# Mutating a nanobody against an AraC family regulator

The target is an AraC family transcriptional regulator from Pseudomonadota: MSPLLRELIRAFGALPAEYDEQGPGGRLAAVLLDQVAAAPTLGLMLPLPQEPRLRQICEALEAEPDSREGLAAWSARLGCTERTLARLFRQHTGLNFRLWRQRLRLISALPLLEAGERVTDVAIACGYDSVSAFIASFREHFGATPGEFAGERGMGE

The starting nanobody, numbered sequentially along its chain: QVQLVESGGGLVQAGGSLKVSCAASGRLFFLYHMAWFRQAPGKEREFVSGILWSGKTYYADSVKGRFTISRDNTKNTVSLQMDSLKPEDTAVYYCAAGPGSFRSLRDPGKQIYWGQGTQVTVSS

Folding the sequences together gives this model.
């Protein structure tokens, strides 16, 4: 995720439901809309590979973020070595597979949290074994805890 | 919290085309997976089509090749273009939003938000 988009998402989540369109909130909204309109939204948040085999893996993980299938299972299905997939993944995304999957899982939590699901349930749905690990990773990546993201509309924290 | 409002339903002749649209409210619409379900009188609600936040699309076998789902994140809309319509396509069409796993996409019990539905009637 670009640093700019990360900060825009965090700041936009903190705005009240009604904000002054001529003020700082309105300028933030305009910048966010420009970022969304200018590029595929997922590509702004997570590097998406163009290599066909990697795309197949990434699309499957998007469909099932809690999947535990590793590169070994994918290498058998795609007819190449696990080492080859790992190298291509880093080459085309700049991330190893584990980190890429972790980031995808964190991004996938955002709609669940916005919908008001409990943080513990969201962590499980996103493939985390530990709520503490989910909270720590989420805070590290987004600059706020899941609770702060989900509850900041009129609830003090 | 997301509100979903369908539009564009109506009466159409068999073999004709119709486009239904779903307007979504919410600041993070682009992160939701969107789906269309339909329910004919006396039948259970069934999956029609879905689109992940990346743009990857899925279709029920009964509509594959005839229906096209799309989304516009700048207008917060999802649309279903329905071509080569058959009387069997007559139903109330519902827009739904969910957290985005492929298996949750097809399951009506796993959707988070629903629209009120729009009637599509295909006459013979």
């Amino acid at each position: 995720m670009s640093p700019l988009l990360r900060e825009l998402i965090r700041a936009f989540g903190a705005l009240p439901a009604e904000y002054d369109e001529q003020g700082p909130g309105g300028r933030l909204a305009a910048v966010l809309l420009d970022q969304v309109a200018a590029a595929p939204t997922l590509g702004l948040m997570l590097p998406l590979p163009q290599e066909p085999r990697l795309r197949q893996i990434c699309e499957a993980l998007e469909a099932e973020p809690d999947s535990r299938e590793g590169l070994a299972a994918w290498s058998a299905r795609l007819g190449c070595t696990e080492r080859t997939l790992a190298r291509l993944f880093r080459q085309h995304t700049g991330l190893n597979f584990r980190l890429w999957r972790q980031r995808l899982r964190l991004i996938s939590a955002l709609p669940l949290l916005e919908a008001g699901e409990r943080v513990t349930d969201v962590a499980i749905a996103c493939g985390y074994d530990s709520v503490s690990a989910f909270i720590a990773s989420f805070r590290e990546h987004f600059g706020a805890t899941p609770g702060e993201f989900a509850g900041e509309r009129g609830m003090g924290e | 919290q997301v509100q979903l409002v369908e539009s564009g339903g109506g009466l159409v002749q068999a073999g004709g085309s119709l486009k239904v649209s779903c307007a979504a409210s919410g600041r993070l619409f682009f992160l939701y997976h969107m789906a269309w379900f339909r329910q004919a009188p006396g039948k259970e609600r069934e999956f029609v089509s879905g689109i992940l936040w990346s743009g990857k699309t899925y279709y029920a076998d009964s509509v594959k090749g005839r229906f096209t789902i799309s989304r516009d994140n700048t207008k917060n809309t999802v649309s279903l273009q329905m071509d080569s319509l058959k009387p069997e396509d007559t139903a109330v069409y519902y827009c739904a939003a969910g957290p985005g796993s492929f298996r949750s996409l097809r399951d009506p019990g796993k959707q988070i938000y629903w629209g009120q539905g729009t009637q599509v009637t295909v006459s013979s």

All structures and binding changes described here are a model's predictions, not experimental observations.

Step 1. L52N+S54Y, both in CDR2, left predicted affinity about the same. The starting nanobody had no reliable binding pose. In the variant, N52 grazed target E62 and the larger Y54 rested against target L48 and E62, but these contacts brought no clear gain, and the start remained the parent sequence.

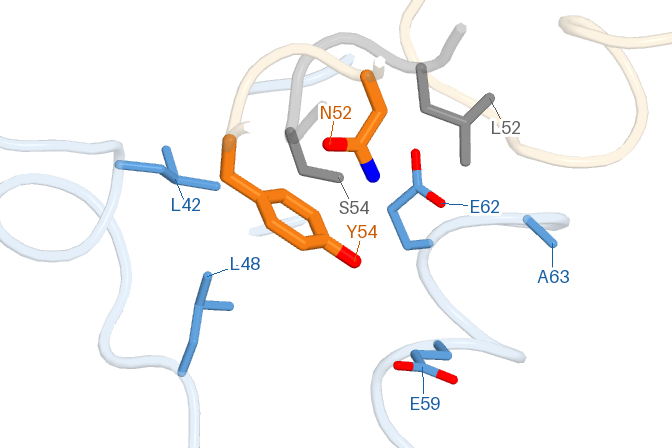
L52N+S54Y near target L48 and E62, with old side chains gray, new ones orange and target residues blue. These views use one predicted model apiece and draw its polar contacts as dashes; a bond that most other predictions lack is treated as absent in the text.

Step 2. With Y32V+H33N in CDR1, the modelled interface deteriorated. Two aromatic rings gave way to smaller side chains, and the nanobody still found no settled position, so no contact could explain the loss.

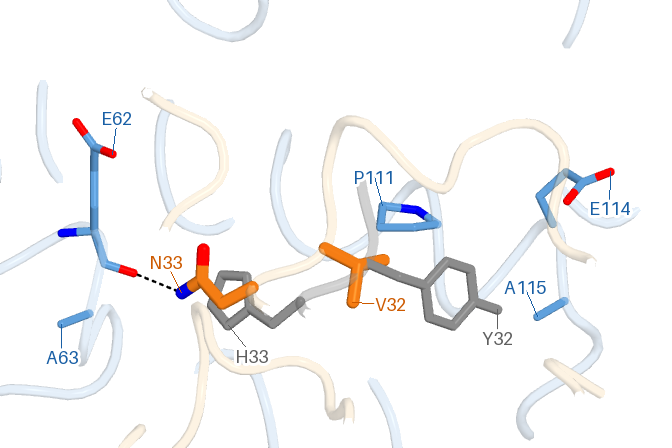
Y32V+H33N with target E62, A63, P111 and E114.

Step 3. L28P+S54P was computed to be unfavorable. Proline restricts the backbone and removes a hydrogen-bond donor, but placing it in CDR1 and CDR2 produced no dependable pose.

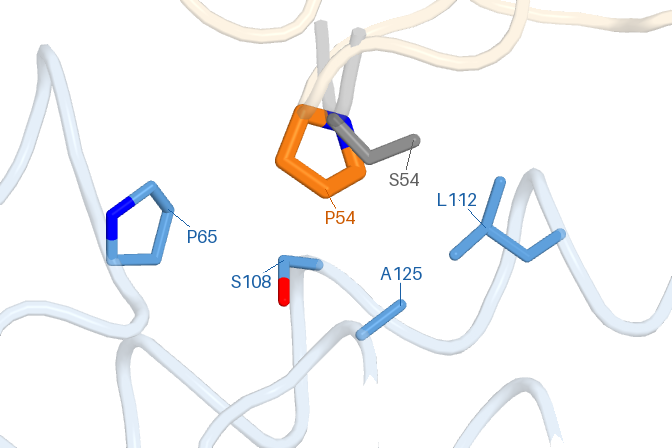
S54P near target P65, S108 and L112, with the old binder overlaid on the new pose.

Step 4. R103E+Y113W, in CDR3, decreased predicted affinity. One mutation reversed a charge and the other enlarged a ring. The binding mode stayed uncertain, as did the cause.

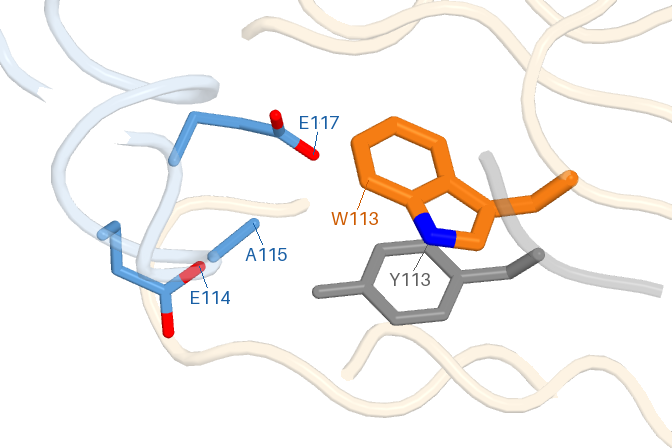
Y113W beside target E114, A115 and E117.

Step 5. F30R+L52K+R103N touched all three CDRs, and the modelled interface deteriorated. Two hydrophobic side chains became positively charged while CDR3 lost an arginine, again without a trustworthy pose to interpret.

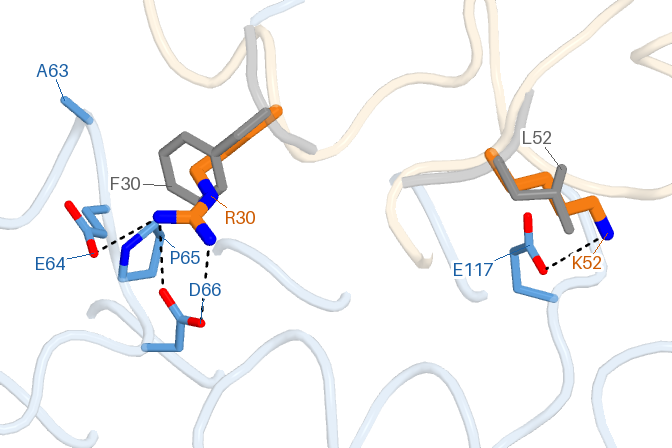
F30R+L52K with target E64, D66 and E117, the old binder superimposed on the new pose.

Step 6. Predicted affinity fell with F102M+R103F. This CDR3 pair kept a long hydrophobic side chain at 102 and swapped the neighboring charge for a ring. The nanobody's placement remained unresolved.

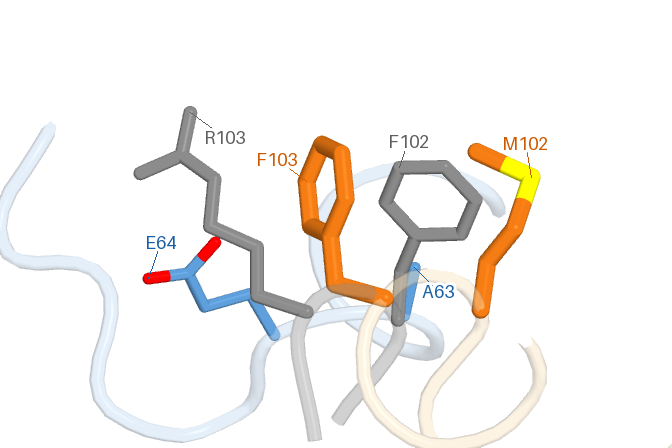
F102M+R103F next to target A63 and E64.

Step 7. S54P+Y58L was computed to be roughly neutral. Neither new CDR2 residue held a lasting contact with the target, and the parent sequence stayed as it was.

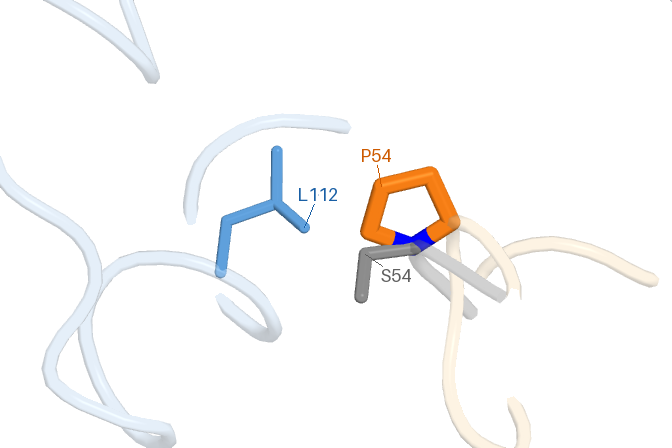
S54P and target L112, with the old binder overlaid on the new pose.

Step 8. S101D+F102A, in CDR3, increased predicted affinity greatly. The nanobody now had a defined pose: D101 lay against target P65, while A102 packed on target A63 and formed a backbone-to-backbone hydrogen bond with it. Trimming phenylalanine to alanine plausibly let the two main chains approach, although neither mutation was tested alone. This became the parent sequence.

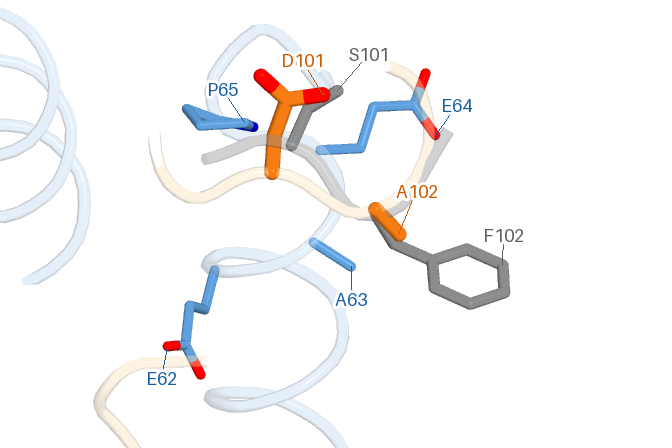
S101D+F102A along target E62, A63, E64 and P65.

Step 9. With K56L+G98M, the modelled interface improved. In CDR2, leucine packed against target E59 as lysine had, so this contact apparently needed no positive charge. M98 in CDR3, like the glycine before it, made no stable contact. Elsewhere, binder L28 gained packing on target L110 and E114, and binder H33 on target E62, while binder F30 left target T41 and binder I112 left target A115. The benefit may have come from this resettling, and both mutations were carried forward.

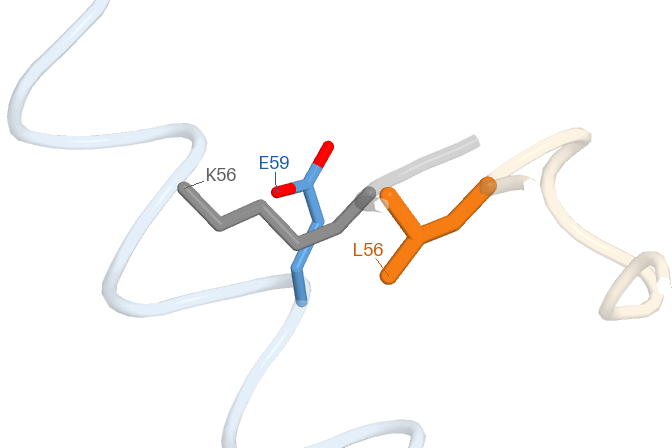
K56L beside target E59.

Step 10. S104F+K110D+I112D was computed to be strongly unfavorable. None of these CDR3 positions had been in steady contact, and F104 and D110 still were not. D112, however, put a negative charge near target E117. Binder Y32 also lost its hydrogen bond to target E114, although binder L28 gained target P111. Repulsion or an altered loop shape could have contributed, but the three mutations could not be separated.

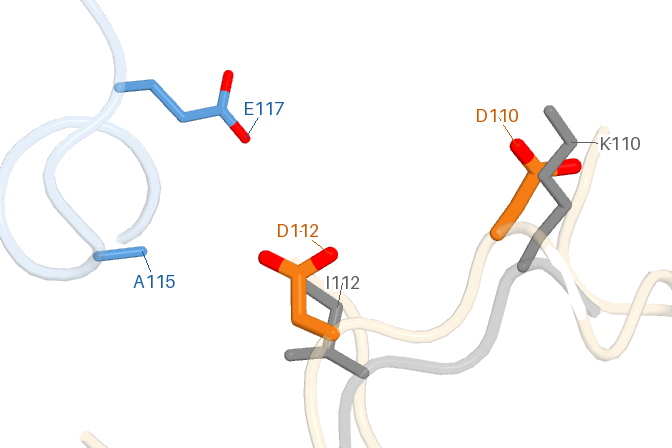
K110D+I112D near target A115 and E117.

Step 11. R27I+A102Y lowered predicted affinity sharply, and the reliable pose disappeared. R27 in CDR1 had only brushed target L33 and E114, whereas A102 had supplied the backbone hydrogen bond to target A63. Returning a large ring to 102 probably obstructed that close approach, though losing the arginine may also have mattered.

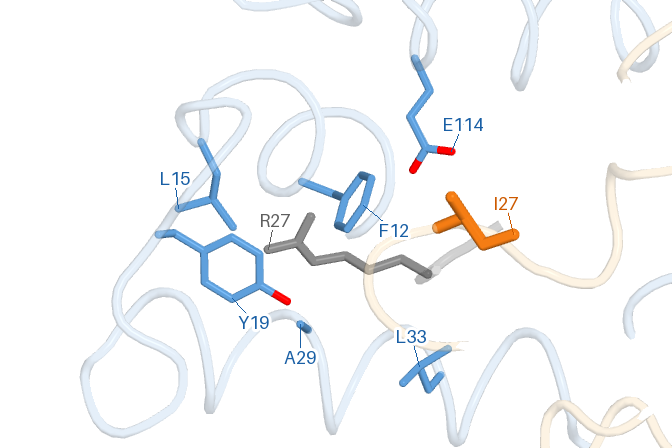
R27I, overlaid on the earlier pose, with target F12, L33 and E114.

Step 12. The pair F30Y+S54T was computed to be unfavorable. Binder F30 had packed on hydrophobic target V36 and L42, but tyrosine sat against target A37 instead, perhaps because its hydroxyl suited that greasy patch poorly. T54 kept serine's hydrogen bonds to target E62 and added packing. Binder H33 and W53 both lost their contacts with that glutamate, while W53 gained target I107.

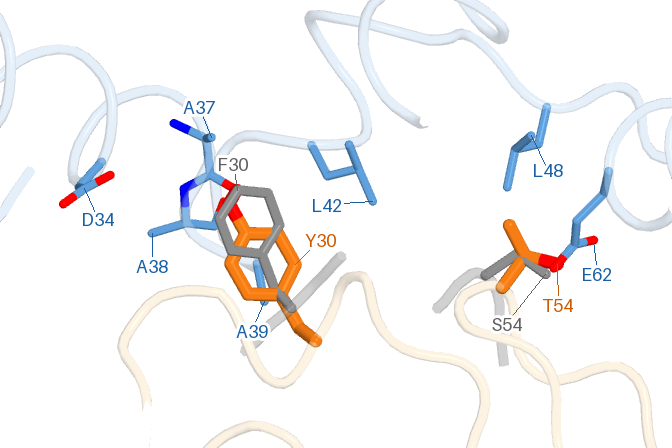
F30Y+S54T with target A37, L42 and E62.

Step 13. After L56H+D101L, the modelled interface deteriorated markedly. Locally both looked reasonable: H56 added a hydrogen bond to target E59, and L101 packed on target P65 and A125, where aspartate had been making only glancing contact around P65. Meanwhile, target I107 lost binder L31 and gained binder W53. That exchange may have been costly, but the contacts did not fully explain so large a drop.

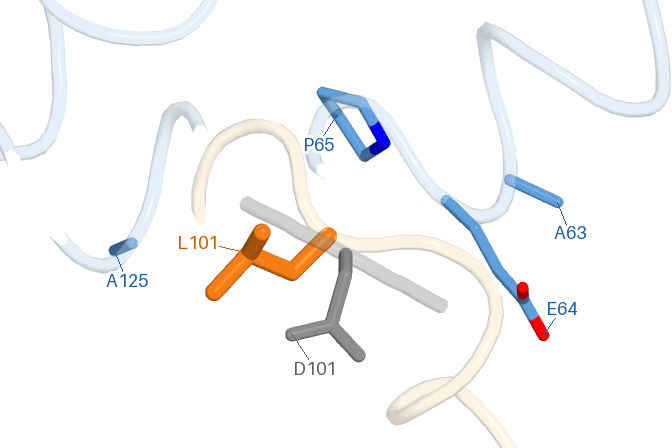
D101L near target A63, E64, P65 and A125.

Step 14. L31I+L56F+P99W brought a large decrease in predicted affinity, leaving no credible pose. Binder L31 had packed on target I107, L110 and P111, with P99 alongside on target P111 and L112, and L56 on target E59. Isoleucine branches closer to the backbone than leucine, and both new rings are much bulkier than what they replaced, so any of the three could have spoiled the fit.

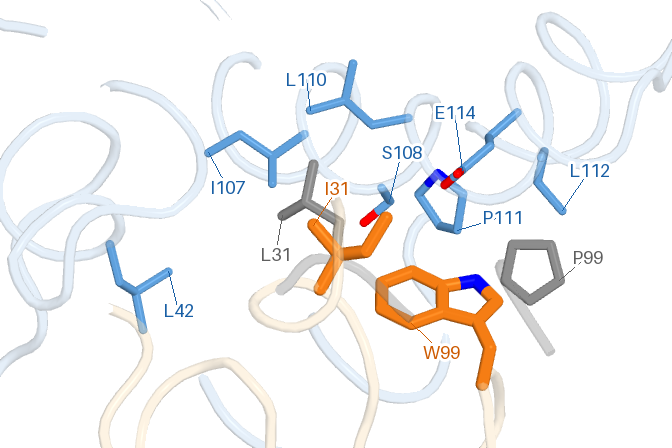
L31I+P99W against target I107, L110, P111 and L112.

Step 15. Y32R+A102P was computed to be highly unfavorable. R32 formed a salt bridge with target E114, replacing tyrosine's hydrogen bond to it and its packing on target P111. P102, which has no backbone NH, lost the hydrogen bond to target A63 and only skimmed the surface. The pose shifted and binder H33 left target E62. The salt bridge evidently could not offset these losses.

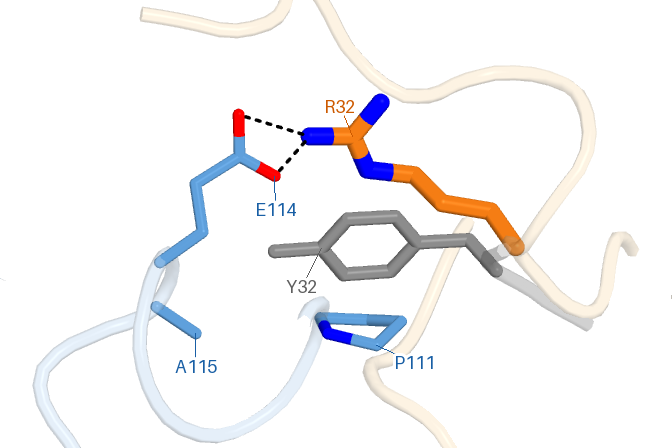
Y32R with target P111, E114 and A115.

Step 16. With L31I+Y32V+Y113F, predicted affinity dropped steeply and the pose again became uncertain. Binder Y113 had hardly reached target A115, so the CDR1 mutations were the likelier cause. They altered both residues packing there on target P111, and valine could not reproduce tyrosine's hydrogen bond to target E114.

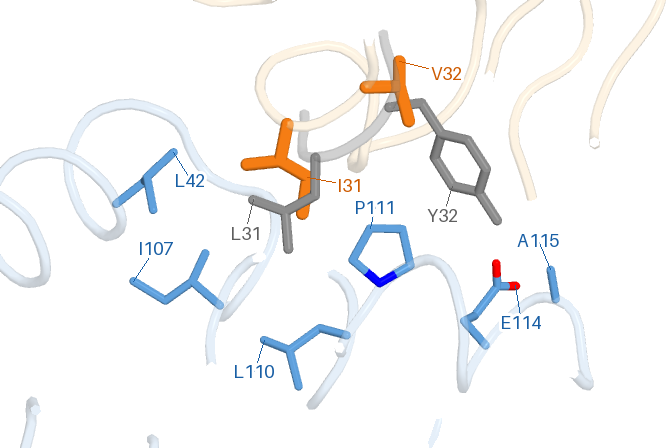
L31I+Y32V beside target I107, L110, P111 and E114.

Step 17. H33N+W53F made the modelled interface deteriorate severely. N33 no longer held histidine's contact with target E62. In CDR2, W53 had spanned target L42, E62 and L104, with a backbone hydrogen bond to E62, but the smaller phenylalanine kept only L42. Binder S54 lost its backbone bond to E62 too, suggesting that the larger rings had helped seat the loop.

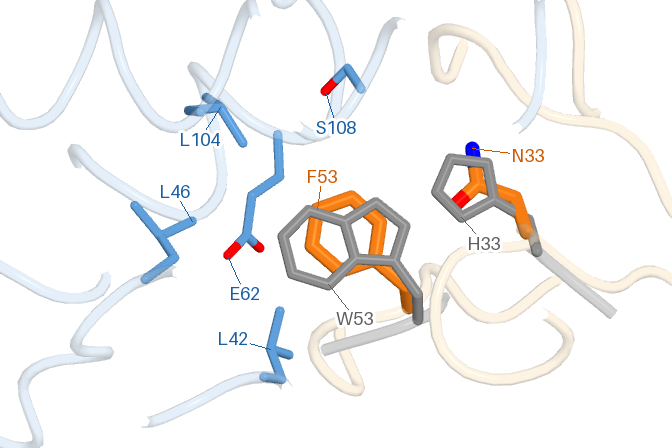
H33N+W53F with target L42, E62 and L104.

Step 18. S54T+D101S+I112D increased predicted affinity. T54 gave up serine's backbone hydrogen bond to target E62 but kept the other one and added packing. S101, the original residue, touched target A63, E64 and P65 as lightly as aspartate had, and D112 again sat near the like charge of target E117. Binder W53 gained target I107, and framework T74 reached target A38. Binder Y32 lost its hydrogen bond to target E114, and target E62 lost binder H33 and the backbone bond from W53. S54T and I112D had each appeared in an unfavorable combination, so the gain could not be assigned to one mutation. All three were kept.

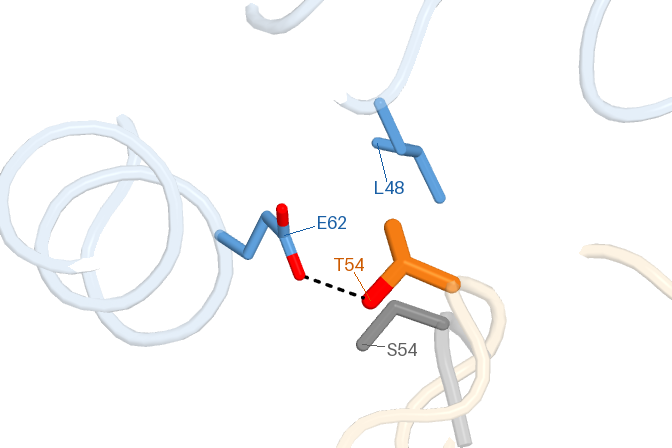
S54T beside target L48 and E62.

The design from step 18 was the best overall, with a confidently modelled interface and much higher predicted affinity than the start. It carried S54T+K56L+G98M+F102A+I112D: QVQLVESGGGLVQAGGSLKVSCAASGRLFFLYHMAWFRQAPGKEREFVSGILWTGLTYYADSVKGRFTISRDNTKNTVSLQMDSLKPEDTAVYYCAAMPGSARSLRDPGKQDYWGQGTQVTVSS

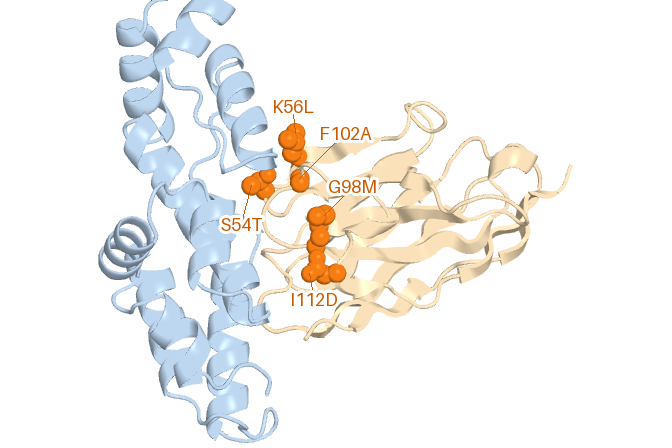
The final complex, with the target pale blue, the binder pale orange and side chains that differ from the start as orange spheres.

The predictions favor a binder that covers this target's hydrophobic helical surfaces with well-fitted nonpolar side chains. In the final design, binder F30 lay on target V36, A37, L42 and M45, and binder W53 on target L46 and I107. Binder L28, L31, Y32 and P99 together covered the target helix from I107 to E114.

Along the target's acidic stretch, the predictions favor a small residue at binder 102, whose backbone can bond to target A63, and a small hydroxyl side chain at 54 for target E62. Binder leucines 52 and 56 packed on target E62 and E59, respectively. Arginines supplied the salt bridges, binder R103 to target E64 and D66 and binder R27 to target E114, although R27 also lay near the positive target R153. Aspartate at binder 101 proved dispensable, and D112 was tolerated near target E117 without evidence that it helped.

The changes to avoid, all judged from combinations, are a ring or proline at binder 102, smaller side chains at 32 or 53, isoleucine at 31, tyrosine at 30 and bulk at 99. An added hydrogen bond or salt bridge did not rescue predicted affinity when the existing packing was disturbed.